# Design review: a minibinder for a putative pre-16S rRNA nuclease

The target is a putative pre-16S rRNA nuclease from Gammaproteobacteria.

Target sequence: MRPTLTVLGFDFGMSRIGVAVGQSITRTASPLAIVGARDGIPAWQDLDEFIKQWQPSHLIVGEPINMDGSDSQMARLARKFARRIEARWHIPSEMVDERLTSAEARSLSDEVRVDDVAAVLITETWLASHQAQNPT

Starting binder: MSLLEVDKKVQFGFIRLYDEYEAKGEYKKAEAAKKALQAVIDVYKAGYAESGGNFTKEQEDAVKAKFAPLIAKFKEEVKKIDAQ

A model of the two together, with the target as the first chain:
Amino acid sequence: MRPTLTVLGFDFGMSRIGVAVGQSITRTASPLAIVGARDGIPAWQDLDEFIKQWQPSHLIVGEPINMDGSDSQMARLARKFARRIEARWHIPSEMVDERLTSAEARSLSDEVRVDDVAAVLITETWLASHQAQNPT
Amino acid sequence: MSLLEVDKKVQFGFIRLYDEYEAKGEYKKAEAAKKALQAVIDVYKAGYAESGGNFTKEQEDAVKAKFAPLIAKFKEEVKKIDAQ
Repeated sequence: MRPTLTVLGFDFGMSRIGVAVGQSITRTASPLAIVGARDGIPAWQDLDEFIKQWQPSHLIVGEPINMDGSDSQMARLARKFARRIEARWHIPSEMVDERLTSAEARSLSDEVRVDDVAAVLITETWLASHQAQNPT
Repeated sequence: MSLLEVDKKVQFGFIRLYDEYEAKGEYKKAEAAKKALQAVIDVYKAGYAESGGNFTKEQEDAVKAKFAPLIAKFKEEVKKIDAQ
């Protein structure tokens, strides 16, 4: 029997971090917040509260690799953030290649609320891939 | 109670019901719980989009008020399944 999972997804940024929560039962996610950051260091109290409330089994972090597949400075910083949050909460982190998110959803997110919508897309991408890797 | 807290409680409520029904082999009820969970998520997402993530008290209350009919619809579906 496959376990049901609740996960948190993150769109890392140096000044803002988008946060979403995802449910494996539905394979969907919803936005929680945009959390402030200073040089990539988040407002830890806000994130700690989300962890306490939702008790996720996995932490999902977007990896903003360049479209040509080459590494980027932001991707390296996102991986550092993933290591930091895994160490803080002792919850496994996994990266999601941001090139895998829907281009149509990214176009819609360009308007007003980019970071939290991006976190939803990242989280839903992971949920879809996780189901494919763990067939019933 | 804030919208975020209510949303979390309702979601976990349906998740627990889903897991319990699956463990008992009550798959029609598990499916009803899954559909109710998705409906709660959809209501919250629509409210979040309308508020731009910055809910007024009125917007929070409006979203919370939509959860009660979803819970009632789920309870009616369970009653129909039990009557079969």

All structures and binding effects described here were computed, and only experiments could confirm them.

## F12R, Y48L and G52N

In the starting binder, the first baseline, F12 packed against target W54, Y48 lay on target P31 and hydrogen-bonded to D116, and the G52 backbone bonded to target R113. The candidate with F12R, Y48L and G52N ranked far worse and could not be placed reliably on the target. Putting a charge beside W54 and removing the tyrosine hydroxyl were both plausible causes.

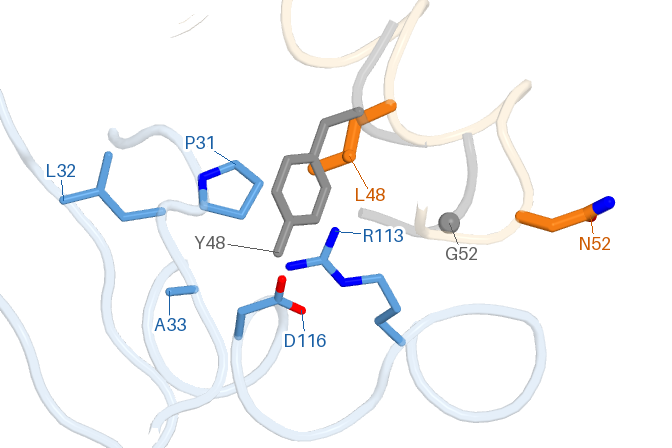
Binder edits Y48L and G52N near target P31, R113 and D116, with old side chains gray, new ones orange and target residues blue. The close-ups each come from a single predicted structure, whose polar contacts are dashed; some don't hold up in repeat predictions, and the text doesn't count them.

## F12N, L37I and I41V

F12N changed the W54 contact again, while L37I and I41V altered second-helix residues that covered target I25 and T26, and Q23 and T26, respectively. The result was a large predicted loss, with no dependable binding mode. Nonpolar packing may have suffered on both helices at once.

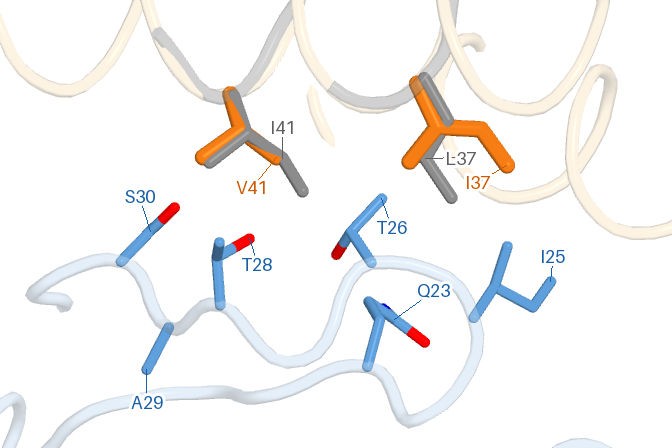
Binder edits L37I and I41V near target Q23, I25 and T26.

## D19E and A23S

Binder D19 packed against and hydrogen-bonded to target T4, while A23 had no lasting contact. D19E with A23S ranked better and became the baseline. E19 kept both interactions with T4, and S23 grazed target M1. The longer acid may have reached T4 more comfortably, though the contacts changed too little to show why the pair helped.

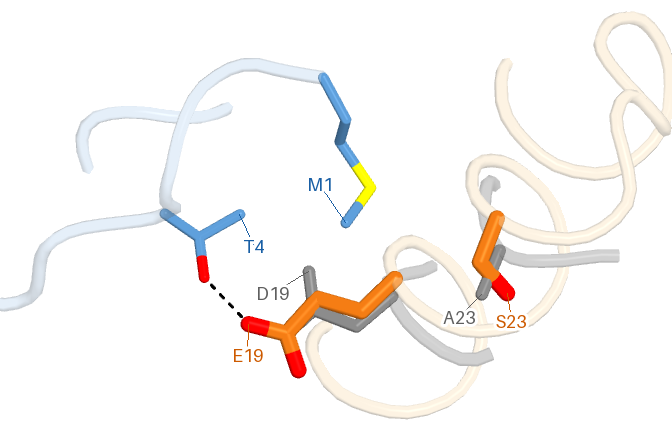
Binder edits D19E and A23S with target M1 and T4.

## K34F, Y48R and G52Q

K34F replaced a lysine resting on target I25, and Y48R a tyrosine engaging target P31, L32 and D116. G52Q changed a loop residue that no longer made steady contact. Predicted binding was much weaker. F34 covered I25 and T26, and R48 bonded to the backbone of P31 and L32, but the D116 bond disappeared, as did binder Q38's hold on target T28. The new contacts apparently could not make up for those lost.

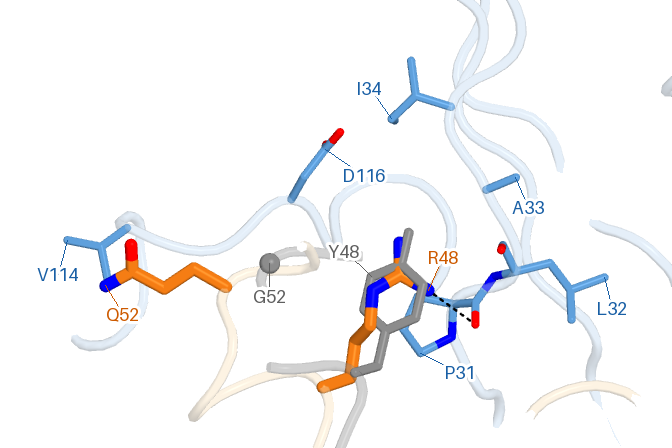
Binder edits Y48R and G52Q near target P31, L32 and D116.

## F12G, K45V and N54D

F12G removed the ring beside target W54, and N54D changed a binder loop residue without steady contacts. K45V replaced a lysine that bonded to the target's A29 backbone, packed on S30 and formed a salt bridge with E124. The combination was predicted to be highly damaging, and its position on the target was uncertain. Glycine offers no side-chain packing and valine no side-chain hydrogen bonds, so either could have been responsible.

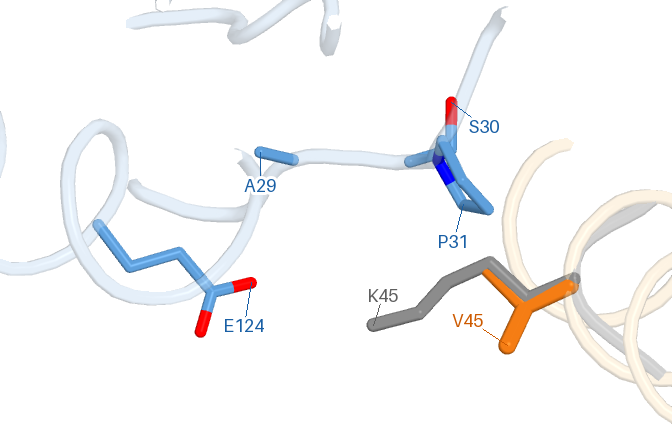
Binder edit K45V, laid onto the earlier design's pose, near target A29, S30 and E124.

## E5S, E22D and K34S

Binder E5 skimmed target Q53, E22 rested on M1, and K34 on I25. Shortening them through E5S, E22D and K34S was predicted to be neutral, and the baseline stood. S5 lost contact, D22 formed a salt bridge with target R2, and S34 only brushed I25 and T26. These contacts appeared dispensable, unless the new salt bridge offset their loss.

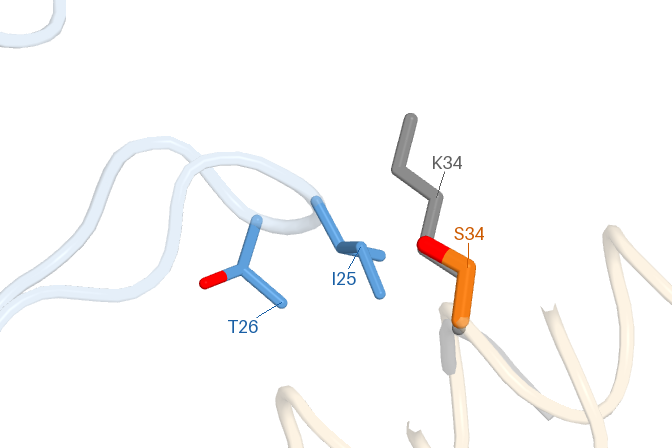
Binder edit K34S beside target I25 and T26.

## L4Q, K8P and F12L

Along the first helix, L4 touched target F50, K8 lay against Q53 and W54, and F12 against W54. Together, L4Q, K8P and F12L gave a predicted gain and were carried forward. Each new residue kept its predecessor's partners, although binder Q38 let go of target T28 and K45 lost its E124 salt bridge. Compact proline and leucine may have fitted better around W54. Proline usually strains a helix, however, and no edit could be credited alone.

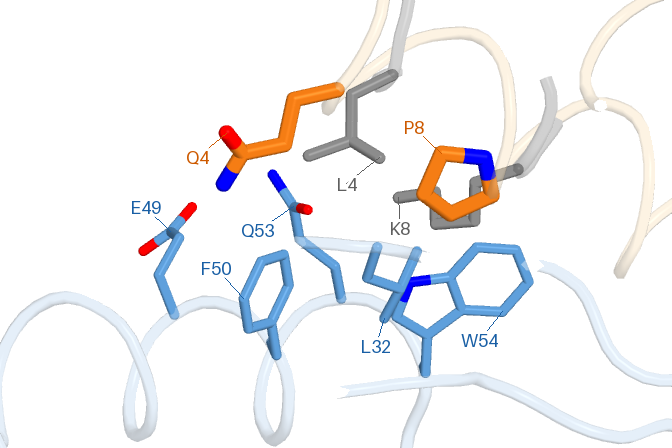
Binder edits L4Q and K8P near target F50, Q53 and W54.

## L12M, E19R and Q38Y

This candidate combined L12M at the contact with target W54, E19R at the hydrogen bond to T4, and Q38Y at a contact with T26. It ranked far below the baseline. M12 only grazed Q53 and W54, whereas R19 bonded to both T4 and its backbone, and Y38 stayed on T26. Looser packing on W54 or the charge reversal near target R2 may have outweighed the added bonding.

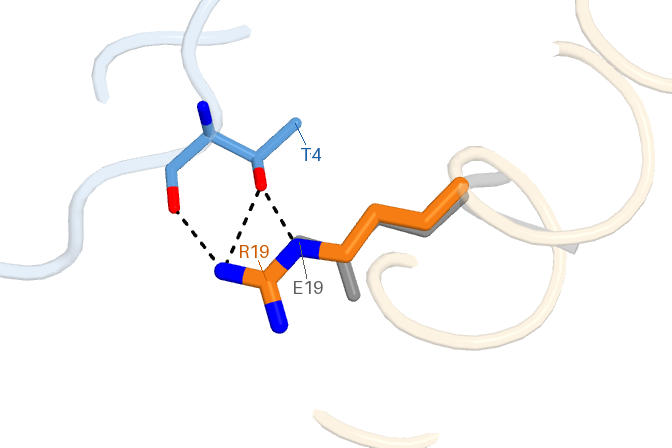
Binder edit E19R beside target T4.

## E5N, Y18L and E22G

Binder Y18 spanned target T4 and I25, E22 packed on M1, and E5 lightly touched Q53. E5N, Y18L and E22G were predicted to be strongly deleterious. L18 retained only I25, G22 hardly reached M1, and N5 made no steady contact. Binder Q4, L12 and I15 also came away from target F50, W54 and I25, respectively, suggesting that the whole first helix had shifted.

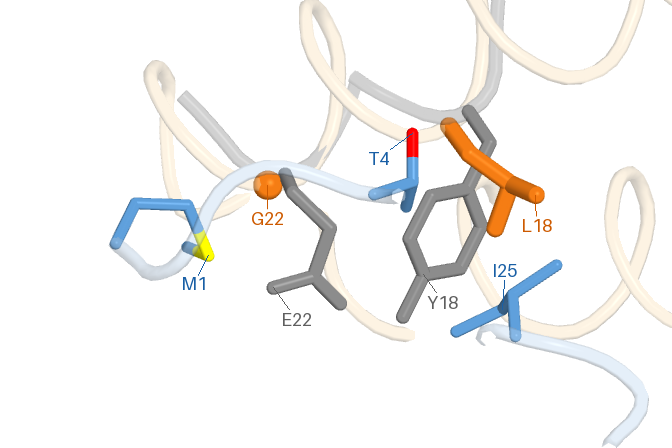
Binder edits Y18L and E22G near target M1, T4 and I25.

## K9Q and K34A

K9Q changed a lysine with no stable target contact, and K34A trimmed the one on target I25. The pair was predicted to be tolerated, without advantage, and was not kept. Q9 stayed clear, and A34 skimmed target R2, I25 and T26. Elsewhere, binder Q4 and Q38 gained hydrogen bonds to target Q53 and T28. As with serine, position 34 seemed not to need a long side chain.

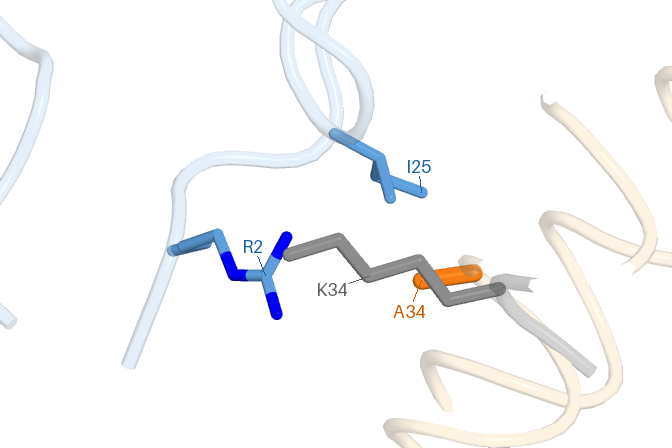
Binder edit K34A near target R2 and I25.

## Q4I, E22I and K45Q

Q4I and E22I replaced residues packing on target F50 and M1, while K45Q replaced the lysine at A29 and S30. A large predicted loss followed. Neither isoleucine held a steady contact, although Q45 kept the A29 backbone bond and added one to S30. The extra nonpolar surface apparently found no partner, and losing the positive charge near target E124 may also have mattered.

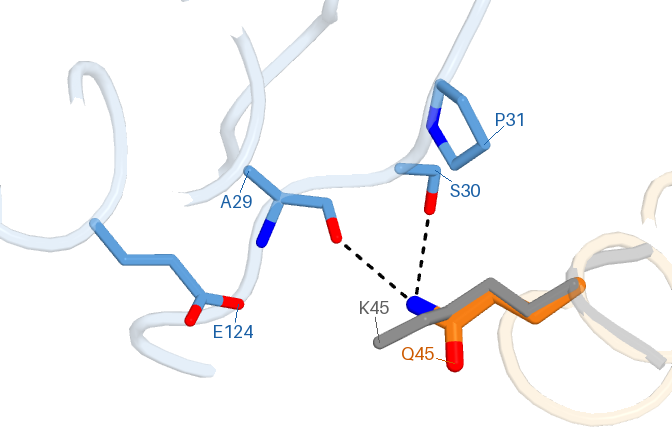
Binder edit K45Q near target A29, S30 and E124.

## E5N, P8N and L37M

Binder E5 brushed target Q53, P8 sat against Q53 and W54, and L37 covered I25 and T26. With E5N, P8N and L37M, predicted binding was much weaker. Both asparagines hydrogen-bonded to Q53, and M37 traded I25 for Q23. Other polar contacts appeared, including the salt bridge from binder K45 to target E124, but binder Q4, L12 and I15 lost their packing on target F50, W54 and Q23. Added polar bonds seemed a poor substitute for that packing.

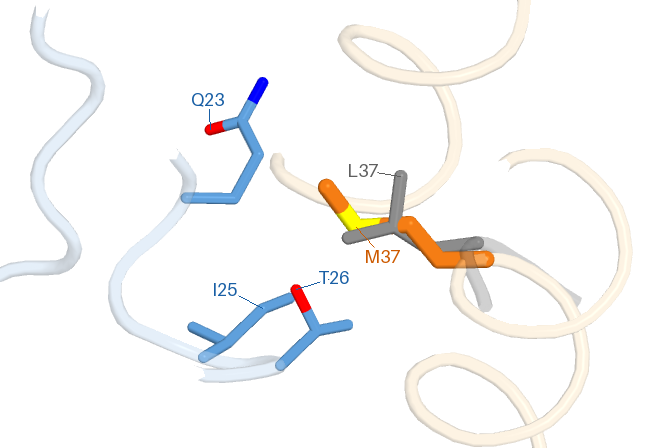
Binder edit L37M near target Q23, I25 and T26.

## Y18H, E19R and E22Q

Y18H, E19R and E22Q altered the residues facing target I25, T4 and M1. The candidate ranked far worse and had no trustworthy docked structure. Removing both acids and adding arginine made this patch more positive near target R2, which may have been unfavorable, as may the smaller, more polar ring at position 18.

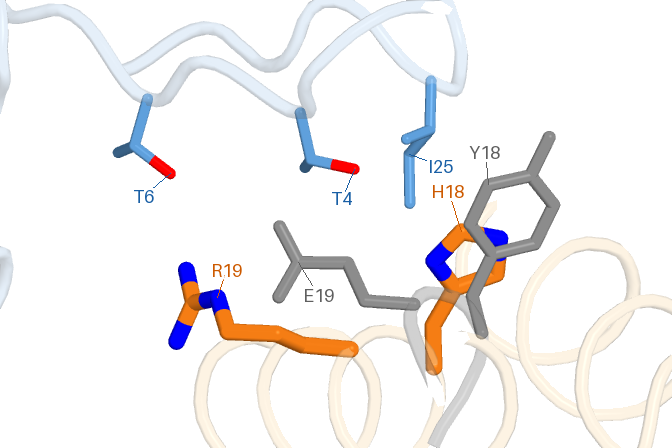
Binder edits Y18H and E19R near target T4, T6 and I25.

## E19D and I41V

E19D restored the original acid at target T4, and I41V shortened a residue packed on T26. This was predicted to be deleterious. D19 kept its interactions with T4, but V41 left T26 and only skimmed T28 and S30. The lost packing was the more visible explanation, though the shorter acid may have contributed.

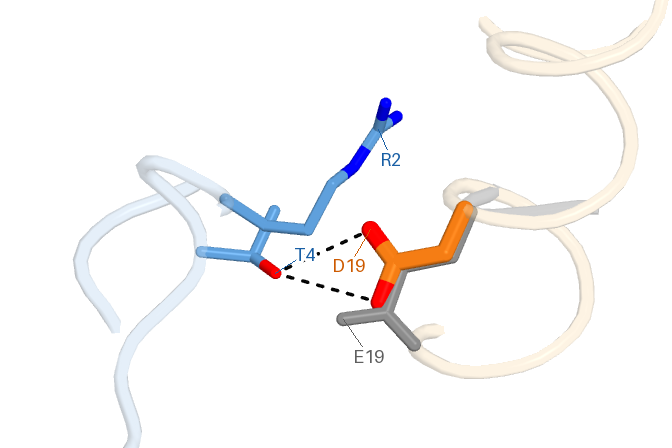
Binder edit E19D near target R2 and T4.

## D7N, L17Y and A72E

Binder D7 made only glancing contact with target W54, and neither L17 nor A72 steadily touched the target. D7N, L17Y and A72E were predicted to be advantageous and formed the new baseline. N7 packed on W54, binder Q4 packed against and bonded to target Q53, and L37 reached target Q23. A neutral amide plausibly suited the tryptophan better than a carboxylate. Y17 and E72 remained off the interface, but indirect effects could not be excluded.

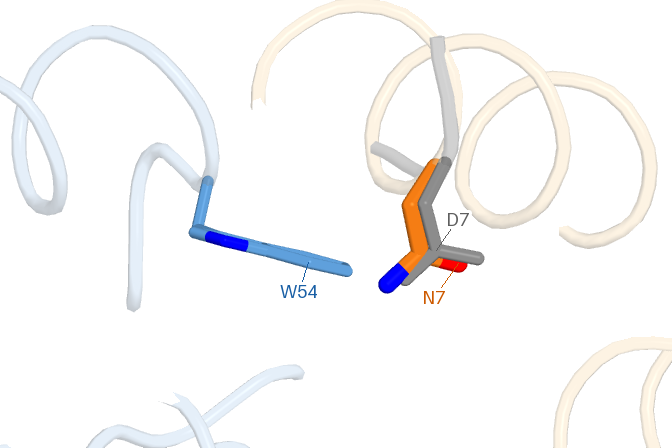
Binder edit D7N beside target W54.

## P8F, L12F and E19Y

P8F and L12F put rings where binder residues packed on target W54, with P8 also touching Q53, and E19Y replaced the acid bonded to T4. The candidate ranked much worse. F8 kept its partners, but F12 and N7 came off W54, and Y19 moved from T4 to M1. Binder Q4 lost its packing on target Q53 and Y44 its bond to the P31 backbone, although K45 regained E124. Since F12 had packed on W54 in the starting design, crowding from the combined edits was a plausible cause.

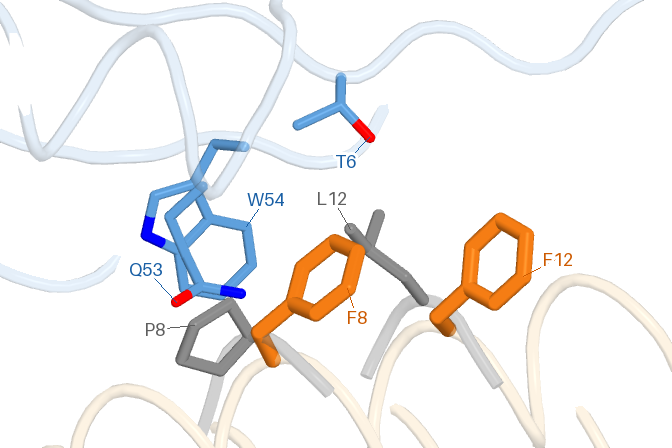
Binder edits P8F and L12F near target Q53 and W54.

## N7G, E19R and L37Y

N7G removed a side chain from target W54, E19R reversed the charge at T4, and L37Y enlarged the residue against Q23, I25 and T26. The edits were predicted to be severely damaging, and no reliable complex emerged. Lost packing, charge repulsion and crowding could each have played a part.

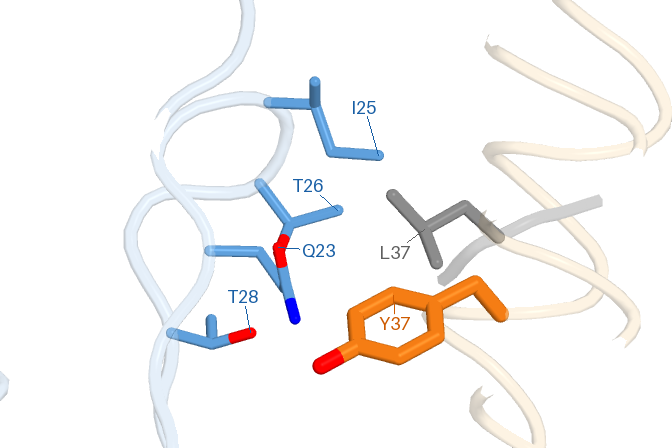
Binder edit L37Y near target Q23, I25 and T26.

## The resulting design

The best design carried L4Q, D7N, K8P, F12L, L17Y, D19E, A23S and A72E. It ranked far better than the start, and its interface was predicted with confidence.

Final binder: MSLQEVNPKVQLGFIRYYEEYESKGEYKKAEAAKKALQAVIDVYKAGYAESGGNFTKEQEDAVKAKFAPLIEKFKEEVKKIDAQ

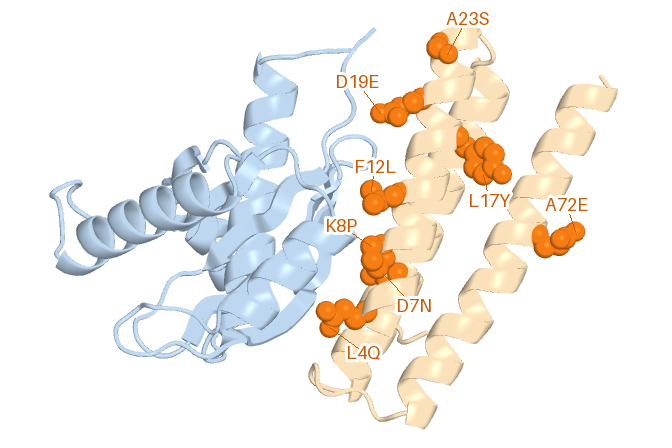
The final complex, with the target pale blue, the binder pale orange and side chains that differ from the start as orange spheres.

## What the target wants

The predictions favored close packing around target W54, supplied by binder N7, P8, Q11 and L12, with Q4 against target F50 and Q53. Position 12 did best as leucine and had also accommodated phenylalanine. Candidates with arginine, asparagine, glycine or methionine there all fell far behind.

Along target Q23, I25 and T26, the favored residues were nonpolar I15, L37 and I41, with Q11 and Q38 hydrogen-bonding to target Q23 and T28. At target T4, the preference was for binder Y18 beside an acid at position 19, ideally glutamate. Every candidate with arginine at 19, or with a replacement at 37 or 41, ranked worse.

Farther along the second helix, binder Y44 and K45 bonded to the target backbone at P31 and A29, and Y48 combined ring packing on P31 and L32 with a bond to D116. The predictions favored keeping these, whereas position 34 tolerated small residues and the E124 salt bridge was not essential.

Because edits always came in groups, these preferences remain inferences. Overall, the predictions argued against stripping side chains from the main contacts, crowding W54 with rings, or trading established packing for extra hydrogen bonds.